# Designing a minibinder against a bacterial NifU domain protein

The target is a bacterial NIF system FeS cluster assembly NifU N-terminal domain-containing protein.

Target sequence: MSDDTNRHQVGSQELYRQNILDHNRHPRNKRRMEDASVTHRELNFSCGDDIELFVRTEGNRVADASFDGHGCAISQAAVSMLTEHVHGRGIDELENLTDEEMGQLLGVEVGPARRTCAMLGLEALRQALKKLREDI

Starting binder sequence: SPAEEEDREINRLLWEIIQLHDEAAELGVQRELNRGYRGVDVNDVDQLRRRVALQRRILAAAQ

The predicted pose of the binder on its target:
Amino acid sequence: MSDDTNRHQVGSQELYRQNILDHNRHPRNKRRMEDASVTHRELNFSCGDDIELFVRTEGNRVADASFDGHGCAISQAAVSMLTEHVHGRGIDELENLTDEEMGQLLGVEVGPARRTCAMLGLEALRQALKKLREDI
Amino acid sequence: SPAEEEDREINRLLWEIIQLHDEAAELGVQRELNRGYRGVDVNDVDQLRRRVALQRRILAAAQ
């Protein structure tokens, strides 16, 4: 019996769990942004989520991203991770960010009932970038 | 240390809240969990305990 194999399996799951807990207790970029280029608020009544995303751009890149609001632990961790991920990236790249890539950032399996919670921040980003494109 | 023990308890309770919310979604009672919910201080062990107790009561009533 390999103790190392069991440690790797448990360690990987524990690392993802620890990351979700860390982002809940110490959210990154949770602040309102006065100089945002665009904002968008998403609601999810099934999970009680109410998240506002703030994005500032410089040229065709995201210079800063932040969020405020409340919700379930999955939605809060996911949007916290997303704001770290988007910093410095191109708008075109981020418009093509997939649900699968968001799931990879989150790192744990979410059931179908929790998918909307996990993707709420990404949907807010998609809508915010759409608004930005529609403004000259 | 007592601070480390409290930290581990907070993490345990927060993860339990996550799992109970998933169970509530499977049972179709997530709206009852979220009725009037404005959040909990995720670093306050007493608020977390009260939240866990509430979620457990809602799940018990649904079964």
């Amino acid at each position: 019996m390999s103790d190392d194999t069991n440690r790797h399996q448990v360690g990987s799951q524990e690392l993802y769990r620890q990351n979700i807990l860390d982002h809940n207790r110490h959210p990154r970029n949770k602040r309102r942004m006065e100089d945002a280029s665009v904002t968008h608020r998403e609601l999810n009544f099934s999970c009680g989520d109410d998240i506002e995303l703030f994005v500032r751009t410089e040229g065709n890149r995201v210079a800063d991203a932040s969020f405020d609001g409340h919700g379930c632990a999955i939605s809060q961790a996911a949007v916290s991770m997303l704001t770290e991920h988007v910093h410095g990236r191109g708008i075109d790249e981020l418009e093509n960010l997939t649900d699968e890539e968001m799931g990879q950032l989150l790192g744990v399996e979410v059931g179908p009932a929790r998918r909307t919670c996990a993707m709420l921040g990404l949907e807010a980003l998609r809508q915010a970038l759409k608004k930005l494109r529609e403004d000259i | 240390s007592p601070a480390e023990e409290e930290d581990r308890e907070i993490n345990r309770l927060l993860w339990e809240i996550i799992q109970l919310h998933d169970e509530a979604a499977e049972l179709g009672v997530q709206r009852e969990l979220n009725r009037g919910y404005r959040g909990v201080d995720v670093n306050d062990v007493d608020q977390l305990r009260r939240r866990v107790a509430l979620q457990r009561r809602i799940l018990a009533a649904a079964q």

All structures and outcomes here come from computation, and none has been measured experimentally.

## 1. R12W + L14R

In the binder's first helix, R12 grazes target R17, and L14 rests against target L21. Assume R12W + L14R is introduced. Is binding predicted to drop?

Yes, it is predicted to drop sharply, so the starting design remains the running best. The variant cannot be placed reliably on the target, which leaves its contacts unknown. Putting a charge against a leucine is a plausible cause, but the bulky tryptophan could also contribute.

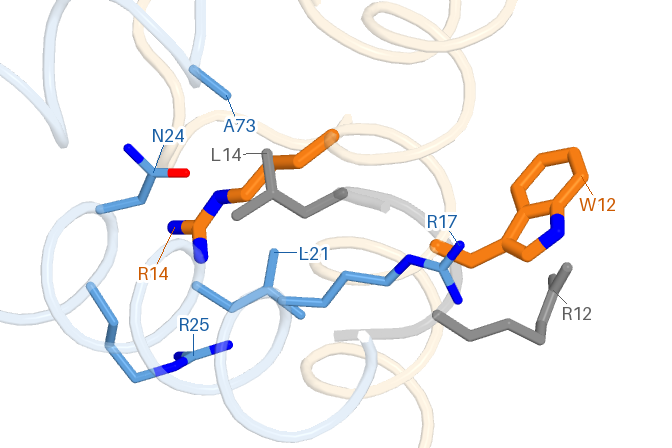
Binder substitutions R12W and L14R near target R17, L21 and R25, with old side chains in gray, new ones in orange and target residues in blue. Each close-up shows one of several predicted models, with close polar atoms joined by dashes; only those that persist from model to model count as bonds in the text.

## 2. I10W + Y37N

Binder I10, in the first helix, lies against target R25, while Y37 in the second helix just reaches target H70. What is the expected binding outcome of I10W + Y37N?

Binding is expected to be greatly diminished, and the pair is dropped. No dependable model of the complex emerges. Tryptophan may crowd target R25, and asparagine gives up a broad aromatic surface, but this variant cannot separate those effects.

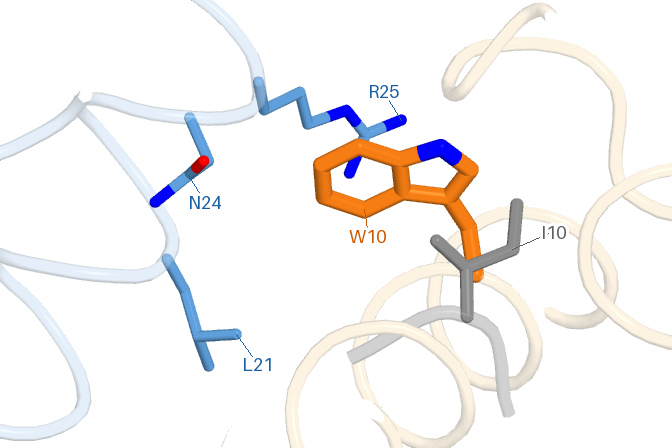
Binder substitution I10W near target L21, N24 and R25.

## 3. I18M

Binder I18, in the first helix, sits against target A73 and I74. Would I18M leave the design binding any differently from the running best?

Yes, it is predicted to bind more weakly, so I18 stays. The bound arrangement is too uncertain to show new contacts. Both side chains are hydrophobic, which suggests that shape matters: branched isoleucine may fit this patch better than the longer, more flexible methionine.

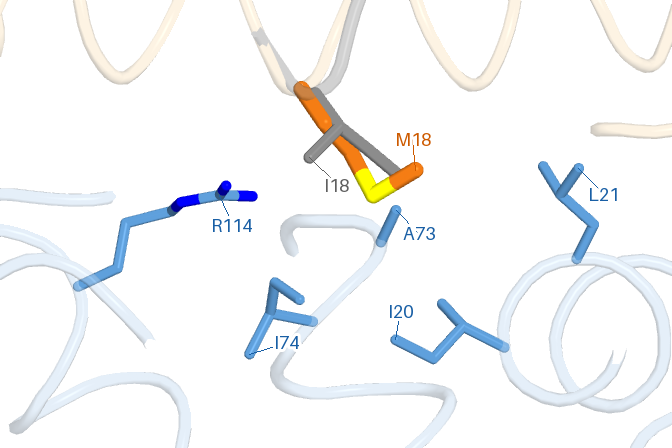
Binder substitution I18M near target I20, L21, A73 and I74.

## 4. N11F + N43Q

Binder N11, in the first helix, touches target L21 and hydrogen-bonds to target R25. The binder's loop residue N43 also hydrogen-bonds to that arginine. Suppose N11F + N43Q is made. Is binding predicted to fall?

Yes, it is predicted to fall, and neither substitution is kept. There is no trustworthy structure to inspect. Phenylalanine cannot reproduce asparagine's side-chain hydrogen bond, and glutamine holds its amide farther out, so either could disturb the hold on target R25.

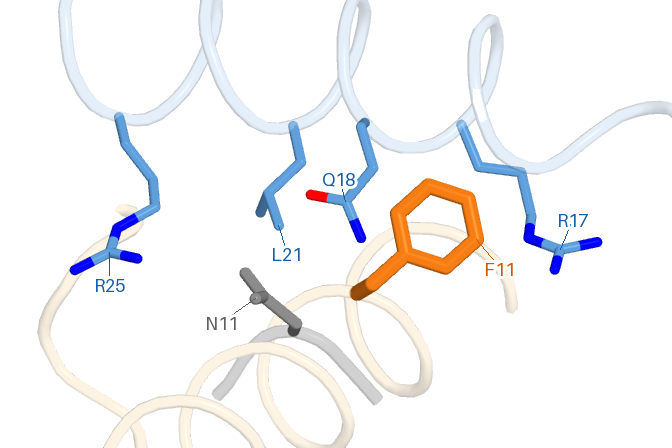
Binder substitution N11F near target R17, Q18, L21 and R25.

## 5. Q30H + R38A

Binder Q30, in the second helix, contacts target S46, and the binder's loop residue R38 skims target H70. What is Q30H + R38A expected to do to binding?

Predicted binding improves greatly, and this variant becomes the running best. H30 lies against target S46 and C47 and hydrogen-bonds to the S46 backbone, while A38 settles against target H70. Binder N43 gains packing and a backbone hydrogen bond with target R25, although binder N34 loses its packing against target C47. Removing a long, charged side chain may let the binder seat better, but this variant alone cannot assign the credit.

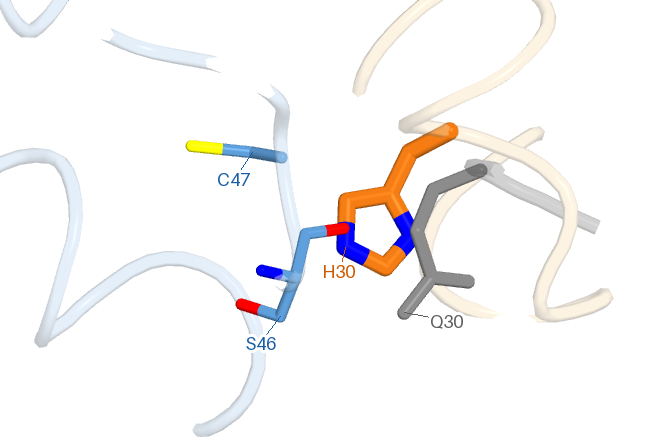
Binder substitution Q30H beside target S46 and C47.

## 6. Y37N

In the running best, binder Y37 now leans on target C72. Would Y37N alone change how the design binds?

Yes, modelled binding is weaker, and Y37 is retained. N37 makes no lasting contact with the target, and binder A38 loses its contact with target H70. The small polar side chain probably cannot cover the surface that the tyrosine ring does.

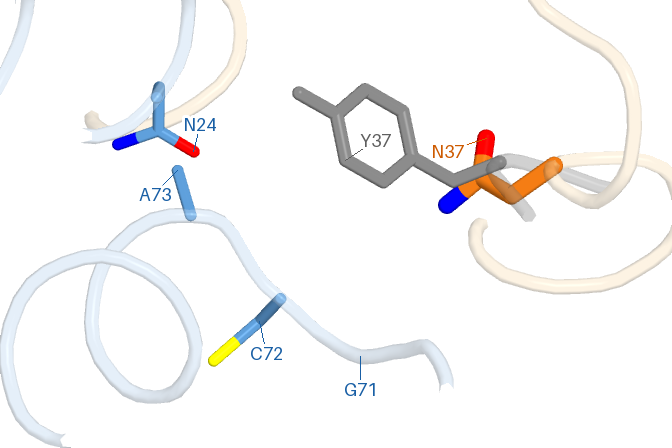
Binder substitution Y37N near target N24, G71, C72 and A73.

## 7. I10G

Binder I10 still lies against target R25. Assume I10G is introduced. Is binding predicted to drop?

No, it is predicted to stay about level, and the running best keeps I10. G10 hardly reaches target R25, while binder V42 gains a backbone hydrogen bond with that residue. Either the isoleucine contact contributes little or the new bond offsets its loss.

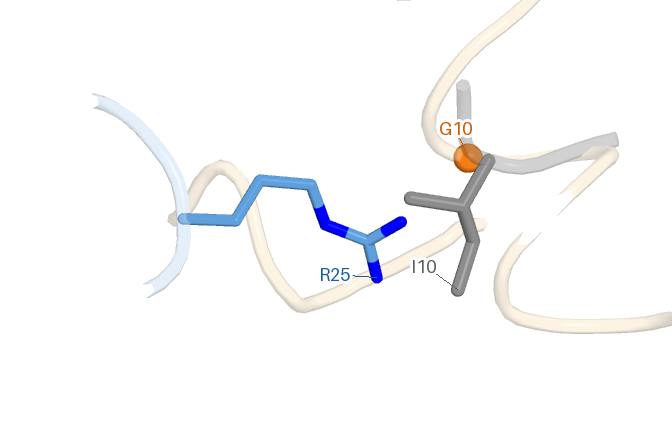
Binder substitution I10G beside target R25.

## 8. R31I

Binder R31, in the second helix, hydrogen-bonds to the backbone of target F45 and lies along target F45, C47 and G48. What outcome is expected from R31I?

Much weaker binding is expected, so R31 stays. I31 keeps only a faint contact with target C47. A short, branched, uncharged side chain appears poorly suited to this target loop, whose backbone offers polar groups to a residue long enough to approach them.

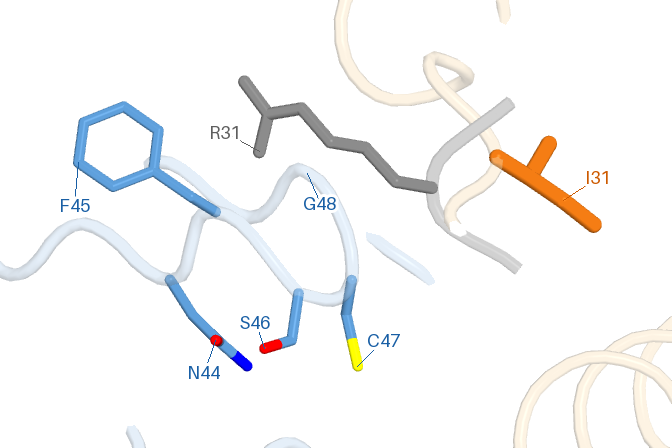
Binder substitution R31I near target F45, S46, C47 and G48.

## 9. R51A

Binder R51 sits in the third helix and has no persistent contact with the target. Would R51A bind any differently from the running best?

Yes, it is predicted to bind more strongly, and R51A joins Q30H + R38A in the running best. A51 makes no stable target contact either, and binder A38 loses its packing against target H70. The contacts do not explain the gain. Alanine's preference for helices or the reduced positive charge might help indirectly.

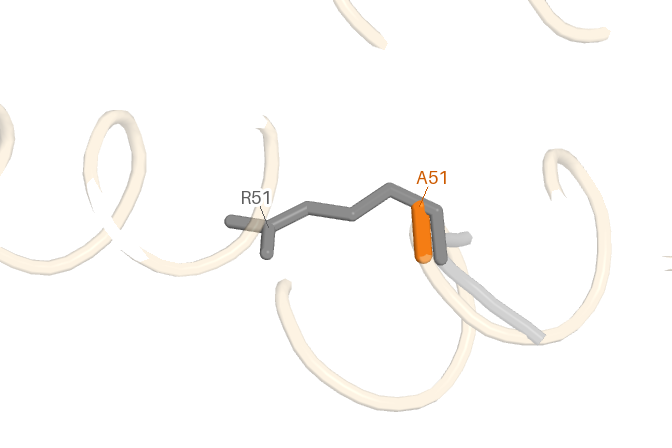
Binder substitution R51A, with no target residue close enough to be drawn.

## 10. D7E + N11H

In the binder's first helix, D7 forms a salt bridge with target R25, while N11 hydrogen-bonds to that arginine and touches target L21. Suppose D7E + N11H is made. Is binding predicted to weaken?

Yes, it is predicted to weaken greatly, and the pair is discarded. E7 keeps the salt bridge, and H11 keeps the asparagine's contacts while adding packing against target R25. These contacts offer no clear reason for the loss, although either larger side chain might strain the fit around the arginine.

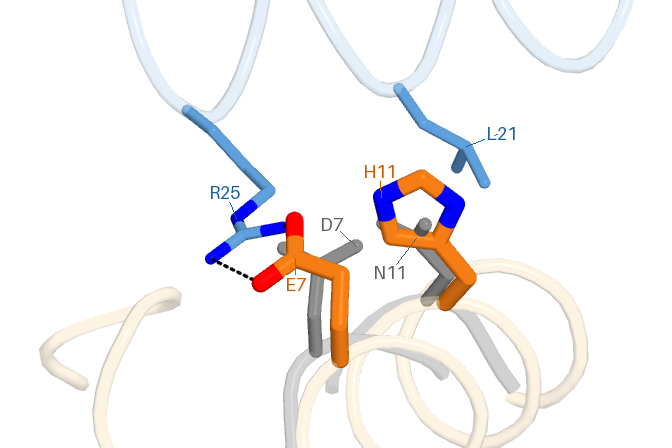
Binder substitutions D7E and N11H beside target L21 and R25.

## 11. H30Q

Binder H30 touches target S46 and C47 and hydrogen-bonds to the S46 backbone. What is the expected outcome of H30Q, which restores the starting residue?

Binding is expected to improve, and the running best now carries only R38A + R51A. Q30 still touches both target residues but lacks the hydrogen bond, while binder R31 gains a backbone-to-backbone hydrogen bond with target S46. Flexible glutamine may let the two backbones align better. The result also suggests that R38A drives the gain in variant 5, although it is never tested alone.

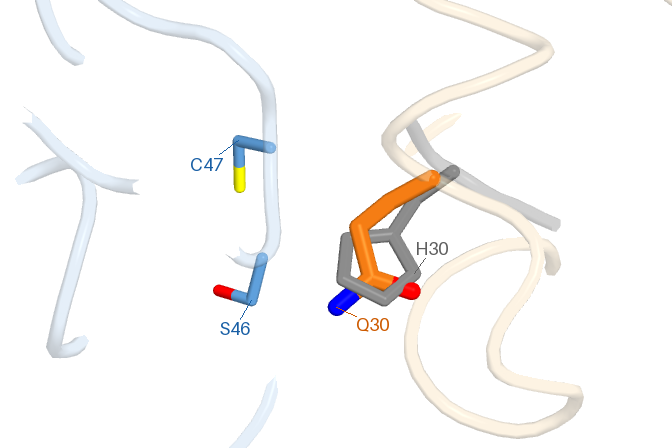
Binder substitution H30Q beside target S46 and C47.

## 12. V42I

Binder V42 lies in a loop and rests against target R25. Would V42I make any difference to binding?

Yes, computed binding is far weaker, so V42 stays. I42 still contacts target R25, and binder D7 gains a backbone hydrogen bond with it, but binder N43 loses its packing there. The extra carbon may nudge the neighbouring asparagine out of position, although that is a modest change for so large an effect.

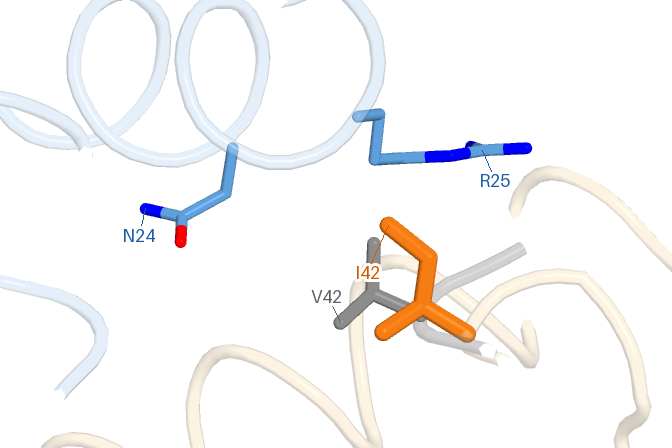
Binder substitution V42I beside target N24 and R25.

## 13. I10P

Binder I10 meets target R25 from within the first helix. Assume I10P is introduced. Is binding predicted to decline?

Yes, a steep decline is predicted, and the substitution is dropped. P10 still touches target R25, but binder Q30 loses contact with target S46. Since glycine is tolerated here, losing the isoleucine is an unlikely cause. Proline lacks the backbone NH needed for helical hydrogen bonding and may distort the helix.

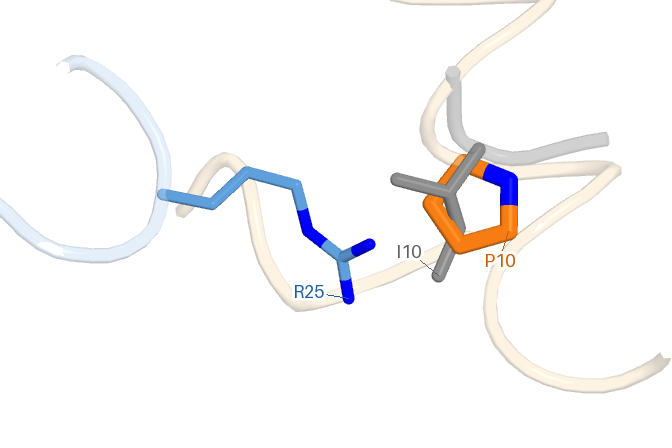
Binder substitution I10P beside target R25.

## 14. R31K

Binder R31 hydrogen-bonds to the backbone of target F45, bonds backbone to backbone with target S46, and touches target C47 and G48. What is R31K expected to do?

Predicted binding is essentially unchanged, and the running best keeps R31. K31 preserves the bond to target S46 and the contact with C47, but loses the interactions with target F45 and G48. Set beside R31I, this suggests that a long, flexible, positive side chain matters more than the particular bond to F45.

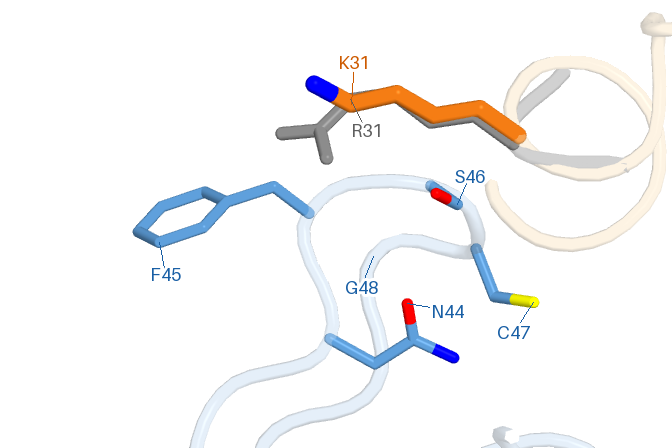
Binder substitution R31K near target F45, S46, C47 and G48.

## 15. Y37K

In the running best, binder Y37 only brushes target N24, G71 and A73. Would Y37K leave the design binding any differently?

Yes, it is predicted to bind far more weakly, so Y37 remains. K37 hydrogen-bonds to the backbone of target G71 and lies against target C72, gains that do not account for the outcome. Because asparagine also does worse here, the tyrosine ring may help shape the binder or shield the interface from water.

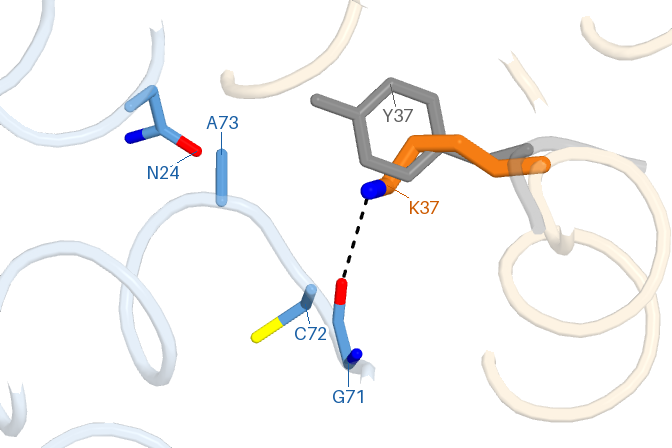
Binder substitution Y37K near target N24, G71, C72 and A73.

## 16. N11H + R31W

Binder N11 contacts target L21 and R25, while binder R31 engages the target loop from F45 to G48. Suppose N11H + R31W is made. Is binding predicted to drop?

Yes, the predicted drop is large, and neither substitution is carried forward. H11 again keeps the old contacts and adds packing against target R25. W31 retains the bond to target F45 and touches S46 and G48, but loses the S46 backbone bond and the C47 contact. Binder N34 gains a hydrogen bond to target D49, and binder A25 parts from target A113. The rigid, uncharged tryptophan may shift the binder, but N11H also appears in variant 10 and could share the blame.

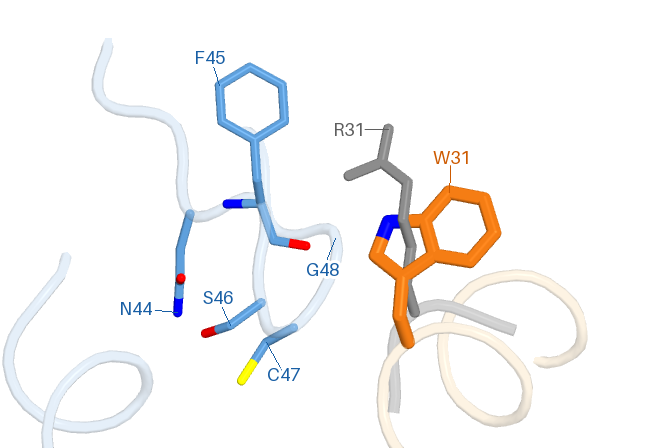
Binder substitution R31W near target F45, S46, C47 and G48.

## 17. Y37F + N43S

Binder Y37 lightly touches target N24, G71 and A73. Binder N43 rests against target R25 and hydrogen-bonds to its side chain and backbone. What is the expected binding outcome of Y37F + N43S?

Binding is expected to be much weaker, and the running best stands. F37 just grazes target G71, and S43 has no lasting target contact. Binder N34 gains contact with target C72, while binder R31 loses its backbone bond to target S46. Serine is probably too short to hold target R25, though the missing tyrosine hydroxyl may matter as well.

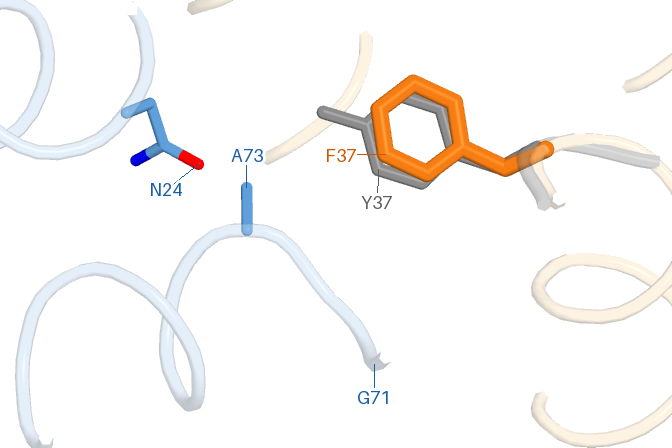
Binder substitution Y37F near target N24, G71 and A73.

## The final design and what the target wants

The best design overall carries R38A + R51A and is predicted to bind far better than the start, with a confidently modelled interface.

Final binder sequence: SPAEEEDREINRLLWEIIQLHDEAAELGVQRELNRGYAGVDVNDVDQLRRAVALQRRILAAAQ

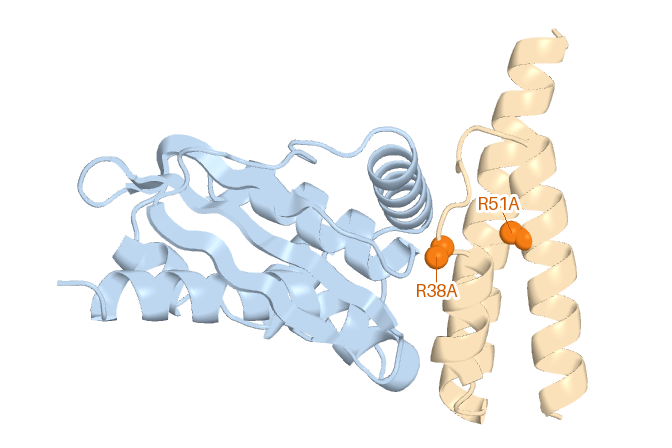
The whole final complex, with the target in pale blue, the binder in pale orange and the side chains changed by R38A + R51A as orange spheres.

The predictions favor a binder that surrounds target R25 closely. Binder D7 supplies a negative charge, N11 and N43 supply short hydrogen-bonding amides, and V42 supplies compact hydrophobic packing. Every variant that enlarges one of these fares worse, although only V42I does so in isolation. Binder position 10 can do without its side chain, but proline is disfavored there.

Along the rest of the first helix, the models favor hydrophobic residues: binder L14 and W15 against target L21, and branched I18 against target A73 and I74. Binder H21 meets target C72, binder A25 meets target A113, and binder D22 forms a salt bridge with target R114. Binder W15, H21, D22 and A25 are never varied, so their roles rest on the modelled structure alone.

At the target loop from F45 to G48, the favored design uses the amides of binder Q30 and N34, the latter also unvaried, with arginine or lysine at position 31. The predictions also prefer tyrosine at binder position 37 and alanine at 51 and probably 38. They argue against methionine at 18, isoleucine at 31 or 42, and asparagine or lysine at 37, and less certainly against a charge at 14 or a shorter side chain at 43.